Q: The target is fucolectin from Anguilla anguilla.

Target sequence: VIPEGYTQENVAVRGKATQSAQLRGEHAANSEASNAIDGNRDSNFYHGSCTHSSGQANPWWRVDLLQVYTITSVTITNRGDCCGERISGAEINIGQHLASNGVNNPECSVIGSMATGETKTFHCPAPMIGRYVVTYLPTSESLHLCEVEVNVDKPAAA

Starting binder: QLRPLTPEADAKIAALMKEFIRQMKQAIKEFDAYVAANGLKDEDPEWKAALRKLRAINAVLKADYRRRLNEIDRNQ

In silico complex, binder last:
């Protein structure tokens, strides 16, 4: 529940995204890391608003929020044109350092499963202080994220 | 070097993003309508050509969005 006088804000949209390796070949131009923070939940990969890793194992995606926030939840939109099962087991990790590309930052949540095209909010067990939000998939699957929203509480008035 | 956003800059970024999303959705709608009207499948040369056109439009829209976002950040 958001405290009275506050609203939830997605701070990821101003950030800068990186991923471990981008898909190569014919569809590389649709696959860039910044697609997950473009504010567009369109989940059809071919529409150009989803990320896609190279297919190498243990992919990660990261947003640098450019400053430290107290983060309450992360909302993920899963791929909708196919392959939604691939995200199972992904970790959402939040912290302030980039050792191991931020993969070892404290855990906010683990994605157990998501339906194809599903948008789901993962609440951290407690508000977490961080600048980096990482989605890490410790499996042999490709990681594709159609939107990642990083939610913080902000005063409703300026 | 990081700088916090002012409330005015936050409002400008929200408006910029809303327009960017509208433009992207329009381009996607036109692609989907073309694919549906012509019964195209993802192995068809015509589908691939349509996708390349959508991709070119997306690149222009994303570049414009990024440029304007940087201008707002610089000018606050």
């Amino acid at each position: 529940v958001i405290p009275e006088g506050y609203t939830q804000e997605n701070v990821a949209v101003r950030g800068k995204a990186t991923q471990s390796a981008q898909l190569r070949g014919e569809h590389a131009a649709n696959s860039e890391a910044s697609n997950a923070i473009d504010g567009n939940r369109d989940s059809n990969f071919y529409h150009g608003s989803c990320t896609h890793s190279s297919g190498q194992a243990n992919p990660w995606w990261r947003v640098d929020l450019l400053q430290v926030y107290t983060i309450t939840s992360v909302t993920i939109t899963n791929r909708g044109d196919c392959c939604g099962e691939r995200i199972s087991g992904a970790e959402i990790n939040i912290g302030q350092h980039l050792a191991s590309n931020g993969v070892n930052n404290p855990e906010c949540s683990v994605i157990g499963s998501m339906a194809t095209g599903e948008t789901k909010t993962f609440h951290c067990p407690a508000p977490m202080i961080g600048r980096y939000v990482v989605t890490y998939l410790p499996t042999s699957e490709s990681l594709h994220l159609c939107e990642v929203e990083v939610n913080v509480d902000k005063p409703a008035a300026a | 070097q990081l700088r916090p956003l002012t409330p005015e800059a936050d409002a400008k970024i929200a408006a910029l993003m809303k327009e960017f999303i509208r433009q992207m959705k329009q381009a996607i709608k036109e692609f989907d309508a073309y694919v549906a009207a012509n019964g195209l499948k993802d192995e068809d040369p015509e589908w691939k050509a349509a996708l390349r056109k959508l991709r070119a439009i997306n690149a222009v829209l994303k570049a414009d969005y990024r440029r304007r976002l940087n201008e707002i950040d610089r000018n606050q």

A: All structures and changes in binding here are computed predictions, not measurements.

Q: What does K48H+K62Q+Y65I do? Binder K62 hydrogen-bonds to target N35 and the G48 backbone, while binder K48 and Y65 graze target E26 and V13, respectively.

A: It brings a large predicted loss, and the binder can no longer be placed reliably. Losing the K62 hydrogen bonds is a plausible cause, but the three replacements cannot be separated.

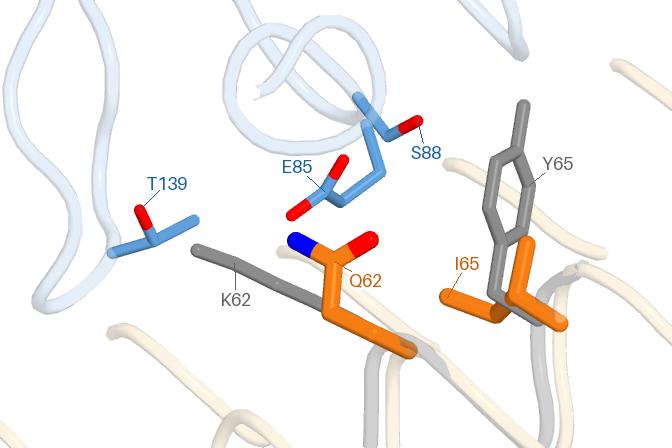
K62Q+Y65I, with the old binder overlaid on the new pose: old side chains gray, new ones orange, and target E85, S88 and T139 blue. In every panel, a dashed line is a polar contact in that particular model; the discussion ignores those that don't recur across predictions.

Q: What about P4L+F31H? Binder P4 brushes target Q67, and F31, in the binder's first helix, rests against target H47.

A: This variant scores level with the start. L4 stays at the fringe and H31 has no lasting contact, suggesting that the phenylalanine's contact is dispensable.

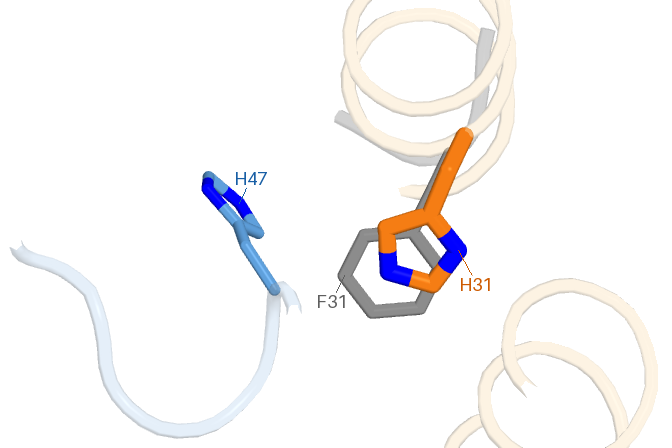
F31H with target H47.

Q: Binder M24 lightly contacts target N40, H47 and S49. How does M24L fare?

A: It is probably a predicted loss, so the start remains the best design so far. Leucine settles against target N40, while binder R55 leaves target A29 and bonds to target H27. These contacts offer no clear explanation.

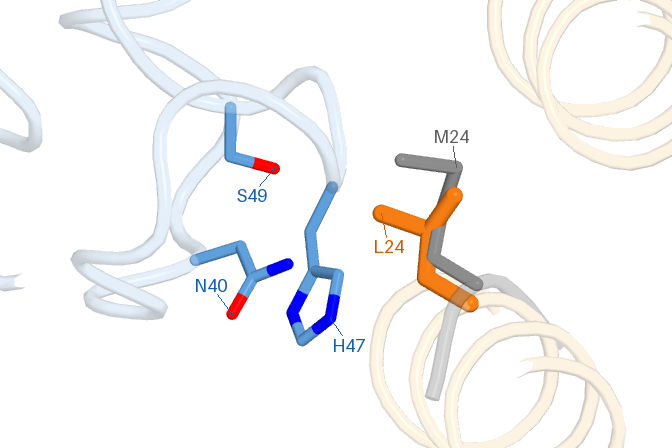
M24L with target N40, H47 and S49.

Q: And L2D+L51N? L2, in the binder's opening loop, lies against target L66 and Q67; L51, in its second helix, against target Y46.

A: This is a predicted gain and becomes the best design so far. D2 forms a salt bridge with target R131, and N51 hydrogen-bonds to the target's Y46 backbone, which a leucine side chain cannot do. Either polar contact could be responsible.

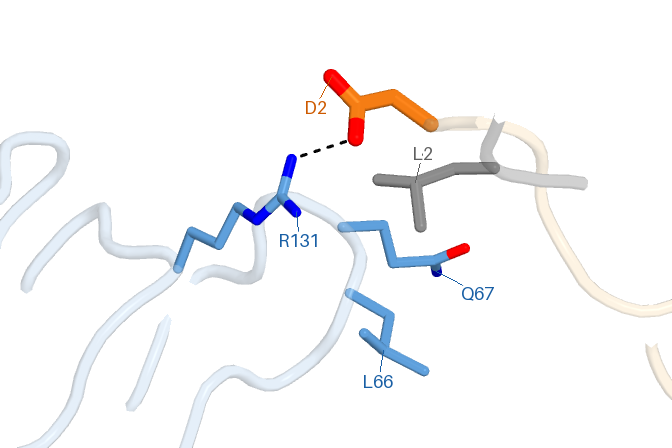
L2D with target L66, Q67 and R131.

Q: Binder F20, in the first helix, now only skims target D38. What happens with F20Y?

A: The variant scores far below the best design so far. Tyrosine presses against D38 without a hydrogen bond, while binder L5 loses target R14 and binder K62 loses its bond to target G48. Accommodating the hydroxyl in this setting may disturb those contacts.

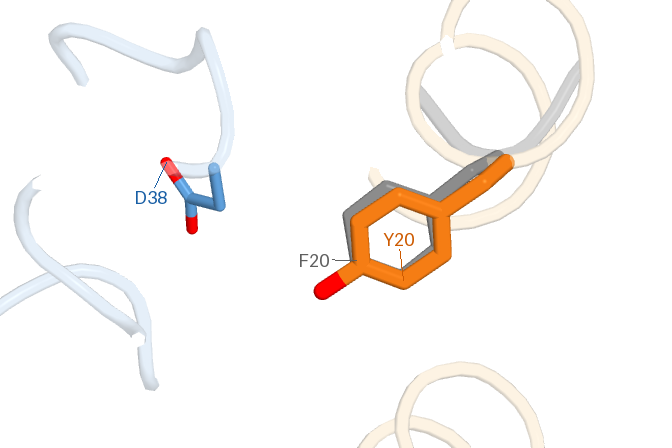
F20Y with target D38.

Q: How about L5Q+F31Y+N51L? Binder L5 leans on target R14, F31 on target H47, and N51 bonds to the target's Y46 backbone.

A: A much weaker binder is expected. Q5 adds hydrogen bonds to target Y69 and K154, and Y31 keeps its neighbor, but L51 trades the backbone bond for nonpolar contact and binder D2 loses its salt bridge. The losses may outweigh the additions, though no single replacement can be blamed.

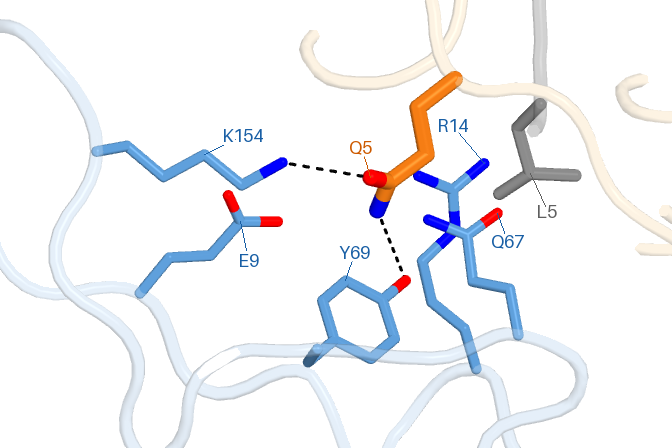
L5Q with target R14, Y69 and K154.

Q: What comes of I13L+I28A, both in the binder's first helix? I13 has no consistent partner, and I28 touches target H47.

A: The pair scores above the best design so far and is carried forward. L13 just reaches target V13 and R14, A28 still meets H47, and binder I21 gains target N40. A smaller side chain at 28 may let the helix sit closer, but neither replacement is tested alone.

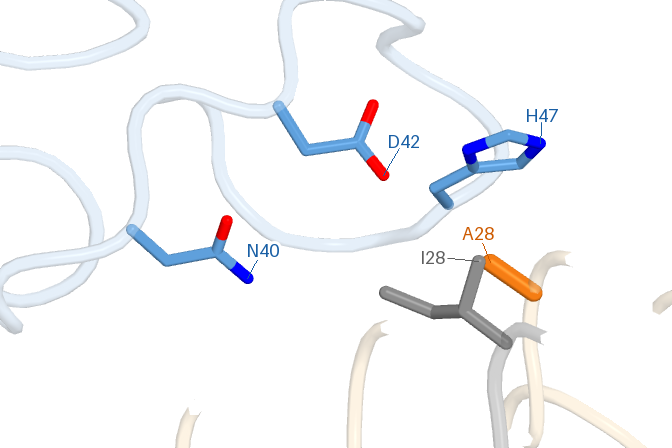
I28A with target N40, D42 and H47.

Q: Binder R55, in the second helix, hydrogen-bonds to target H27 and the E26 backbone and touches N30. What does R55Q give?

A: A predicted gain, making this the best design so far. Glutamine keeps the backbone bond and lies against target A29 and N30, while binder N51 adds a hydrogen bond to N30. A shorter, neutral side chain seems to fit this patch better.

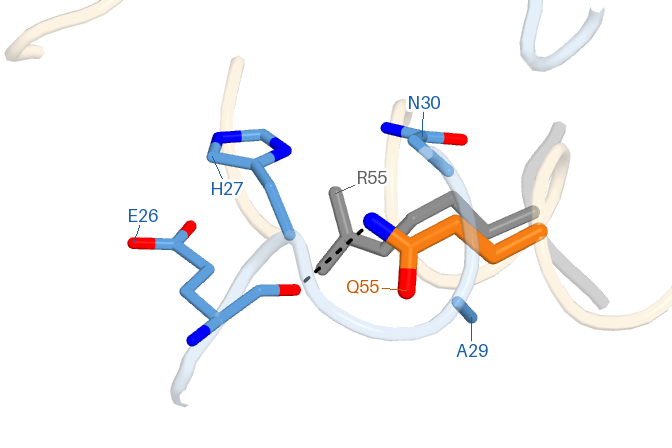
R55Q with target E26, H27, A29 and N30.

Q: And R3K+A28G? Binder R3 grazes target R14 and Q67, and A28 sits against target H47.

A: The prediction is essentially unchanged, and neither is kept. The K3 backbone bonds to R14, while glycine, lacking alanine's methyl group, hardly reaches H47. The effects may cancel.

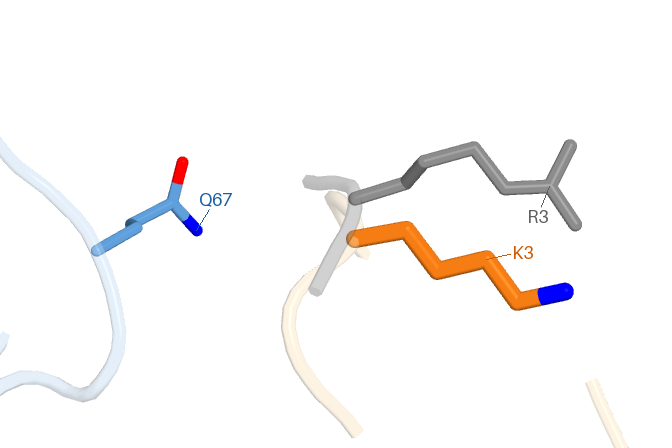
R3K with target Q67.

Q: What about I21Y+M24R? Binder I21 covers target G39 and N40, and M24 brushes target N40, H47 and G48.

A: This variant is expected to be a weaker binder. R24 makes a salt bridge with target D38 and bonds to the G48 backbone, but binder K62 loses its own bond there, and Y21 retains only N40. Arginine may compete with lysine, or tyrosine may fit the loop poorly.

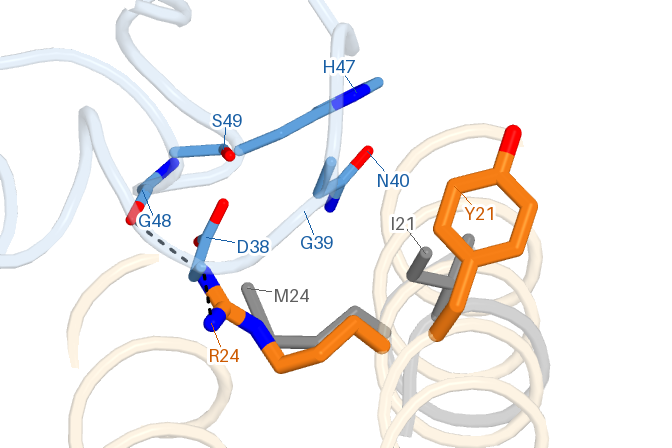
I21Y+M24R with target D38, G39, N40 and G48.

Q: How does N51D+K62Q fare? Binder N51 hydrogen-bonds to target N30 and Y46, and binder K62 to target N35 and G48.

A: The predicted loss is large, with no dependable placement of the binder. Aspartate lacks asparagine's hydrogen-bond donor, and glutamine lacks lysine's charge and reach. Both variants containing K62Q behave this way, which implicates it without isolating it.

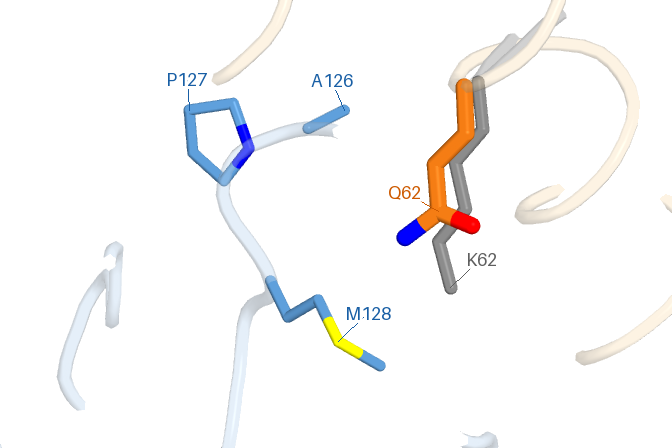
K62Q, with the old binder overlaid on the new pose, and target A126, P127 and M128.

Q: What does L5Q+Q55R+Y65K do? Binder L5 contacts target R14; Q55 contacts target E26, A29 and N30; and Y65 now rests on target D38.

A: It scores slightly below the best design so far. Q5 hydrogen-bonds to target R14, Y69 and K154, and R55 forms a salt bridge with E26, but K65 only skims D38 and binder M17 loses target V13. The added polar contacts apparently do not make up for the lost packing.

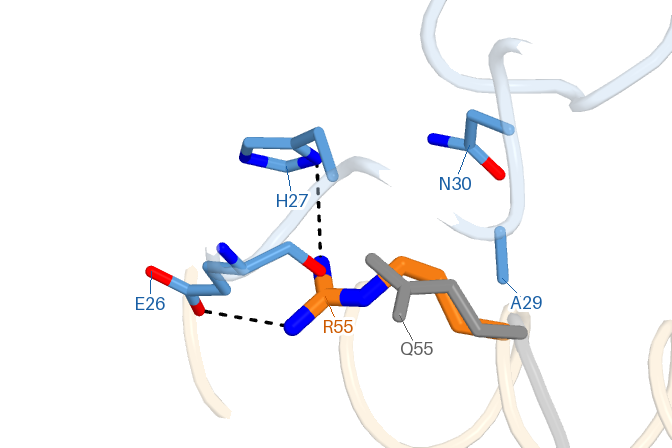
Q55R with target E26, H27, A29 and N30.

Q: And F20Y+W47S? Binder F20 lies against target D38, and W47, in the second helix, against target H27 and Y46.

A: The predicted result is about even, so neither is kept. This time Y20 hydrogen-bonds to D38, while S47 makes no stable contact. The new bond may offset the missing tryptophan, or both may matter little here.

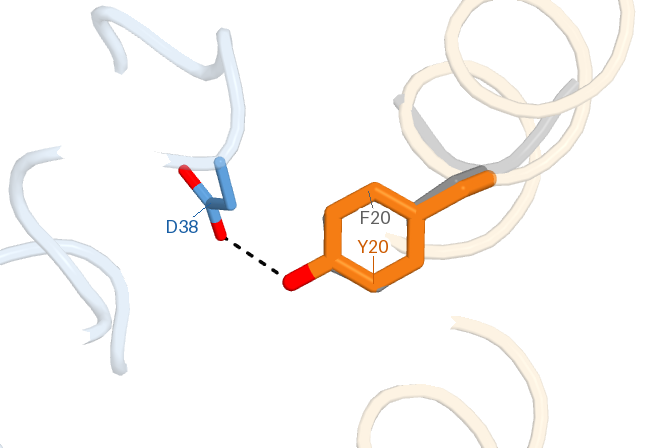
F20Y with target D38.

Q: What about D2L+F20Y+Q55M? Binder D2 now just brushes target L66 and Q67, F20 touches target D38, and Q55 bonds to the target's E26 backbone beside A29 and N30.

A: A slight predicted gain makes this the best design so far. L2 nestles against target R14 and L66, Y20 hydrogen-bonds to D38, and M55 keeps A29 and N30 without the backbone bond. Fit may matter more than that bond at 55, though the credit belongs to the three together.

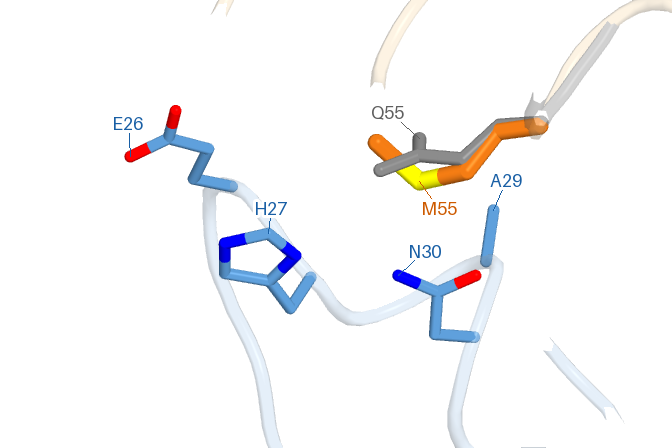
Q55M with target E26, H27, A29 and N30.

Q: With binder L2 against target R14 and L66, what does L2D do alone?

A: A slightly weaker binder is expected, so leucine stays. Aspartate forms a salt bridge with target K16 but sits near the target's negatively charged D64, and binder R3 and L5 lose R14. This hints that the earlier predicted gain from L2D+L51N came from N51, although the surroundings differed.

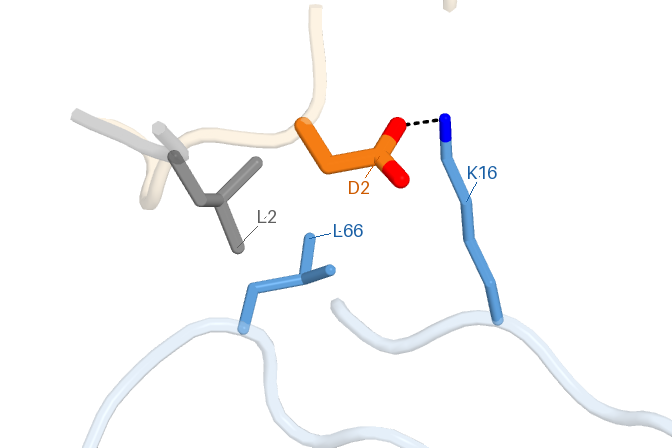
L2D, with the old binder overlaid on the new pose, and target K16 and L66.

Q: Binder W47 spans target H27 and Y46. How does W47Y compare?

A: It scores about the same and is not adopted. Tyrosine keeps Y46 but gives up H27, while binder D42 gains a hydrogen bond to Y46. The position appears tolerant.

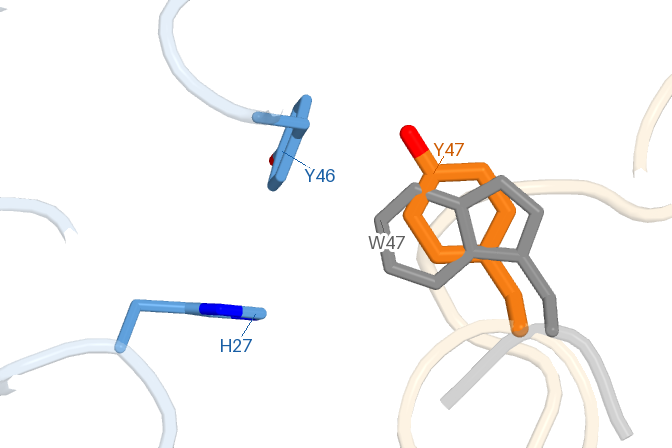
W47Y with target H27 and Y46.

Q: And R3E+L13Q? Binder R3 bonds through its backbone to target R14, which binder L13 also touches.

A: No appreciable change is predicted, and neither is kept. E3 and Q13 preserve both contacts. A bond made by the backbone probably explains why position 3 tolerates a reversed charge.

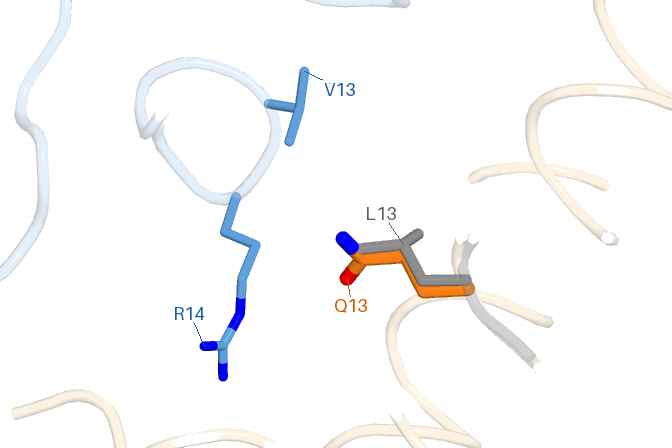
L13Q with target V13 and R14.

Q: Which design is best overall?

A: The one carrying I13L+F20Y+I28A+L51N+R55M relative to the start. It is expected to be a much stronger binder, and its interface is modelled with confidence.

Final sequence: QLRPLTPEADAKLAALMKEYIRQMKQAAKEFDAYVAANGLKDEDPEWKAANRKLMAINAVLKADYRRRLNEIDRNQ

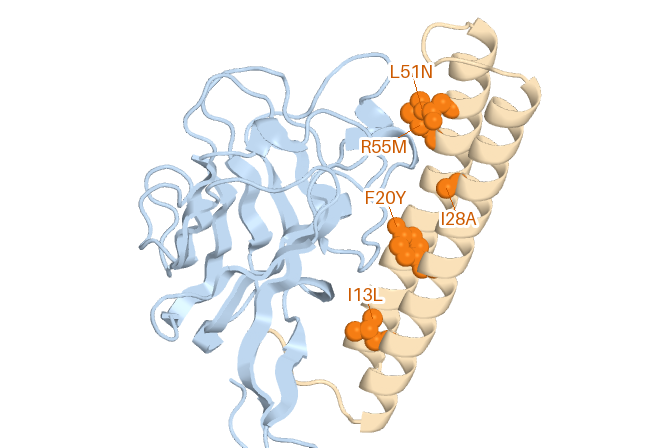
The whole final complex, with the target pale blue, the binder pale orange and side chains differing from the start as orange spheres.

Q: What does this target want from a binder?

A: The predictions favor hydrogen-bond donors along the binder's second helix: N51 for target N30 and the Y46 backbone, N58 for the target's H47 backbone, and K62 for target N35 and the G48 backbone. At binder position 55, they prefer neutral glutamine or methionine to arginine beside target A29 and N30.

On the first helix, they favor a small alanine at 28 against target H47, isoleucine at 21 over target G39 and N40, and an aromatic ring at 20. Tyrosine there scores well only in variants where it hydrogen-bonds to target D38. Binder leucines 2, 5 and 13 surround target R14, which also pairs with binder D73, although D73 and N58 are never varied.

Binder positions 3, 4, 31 and 47 look tolerant. The predictions argue against giving up N51 or K62, enlarging 21 and 24 together, or assuming that an extra salt bridge means a stronger binder.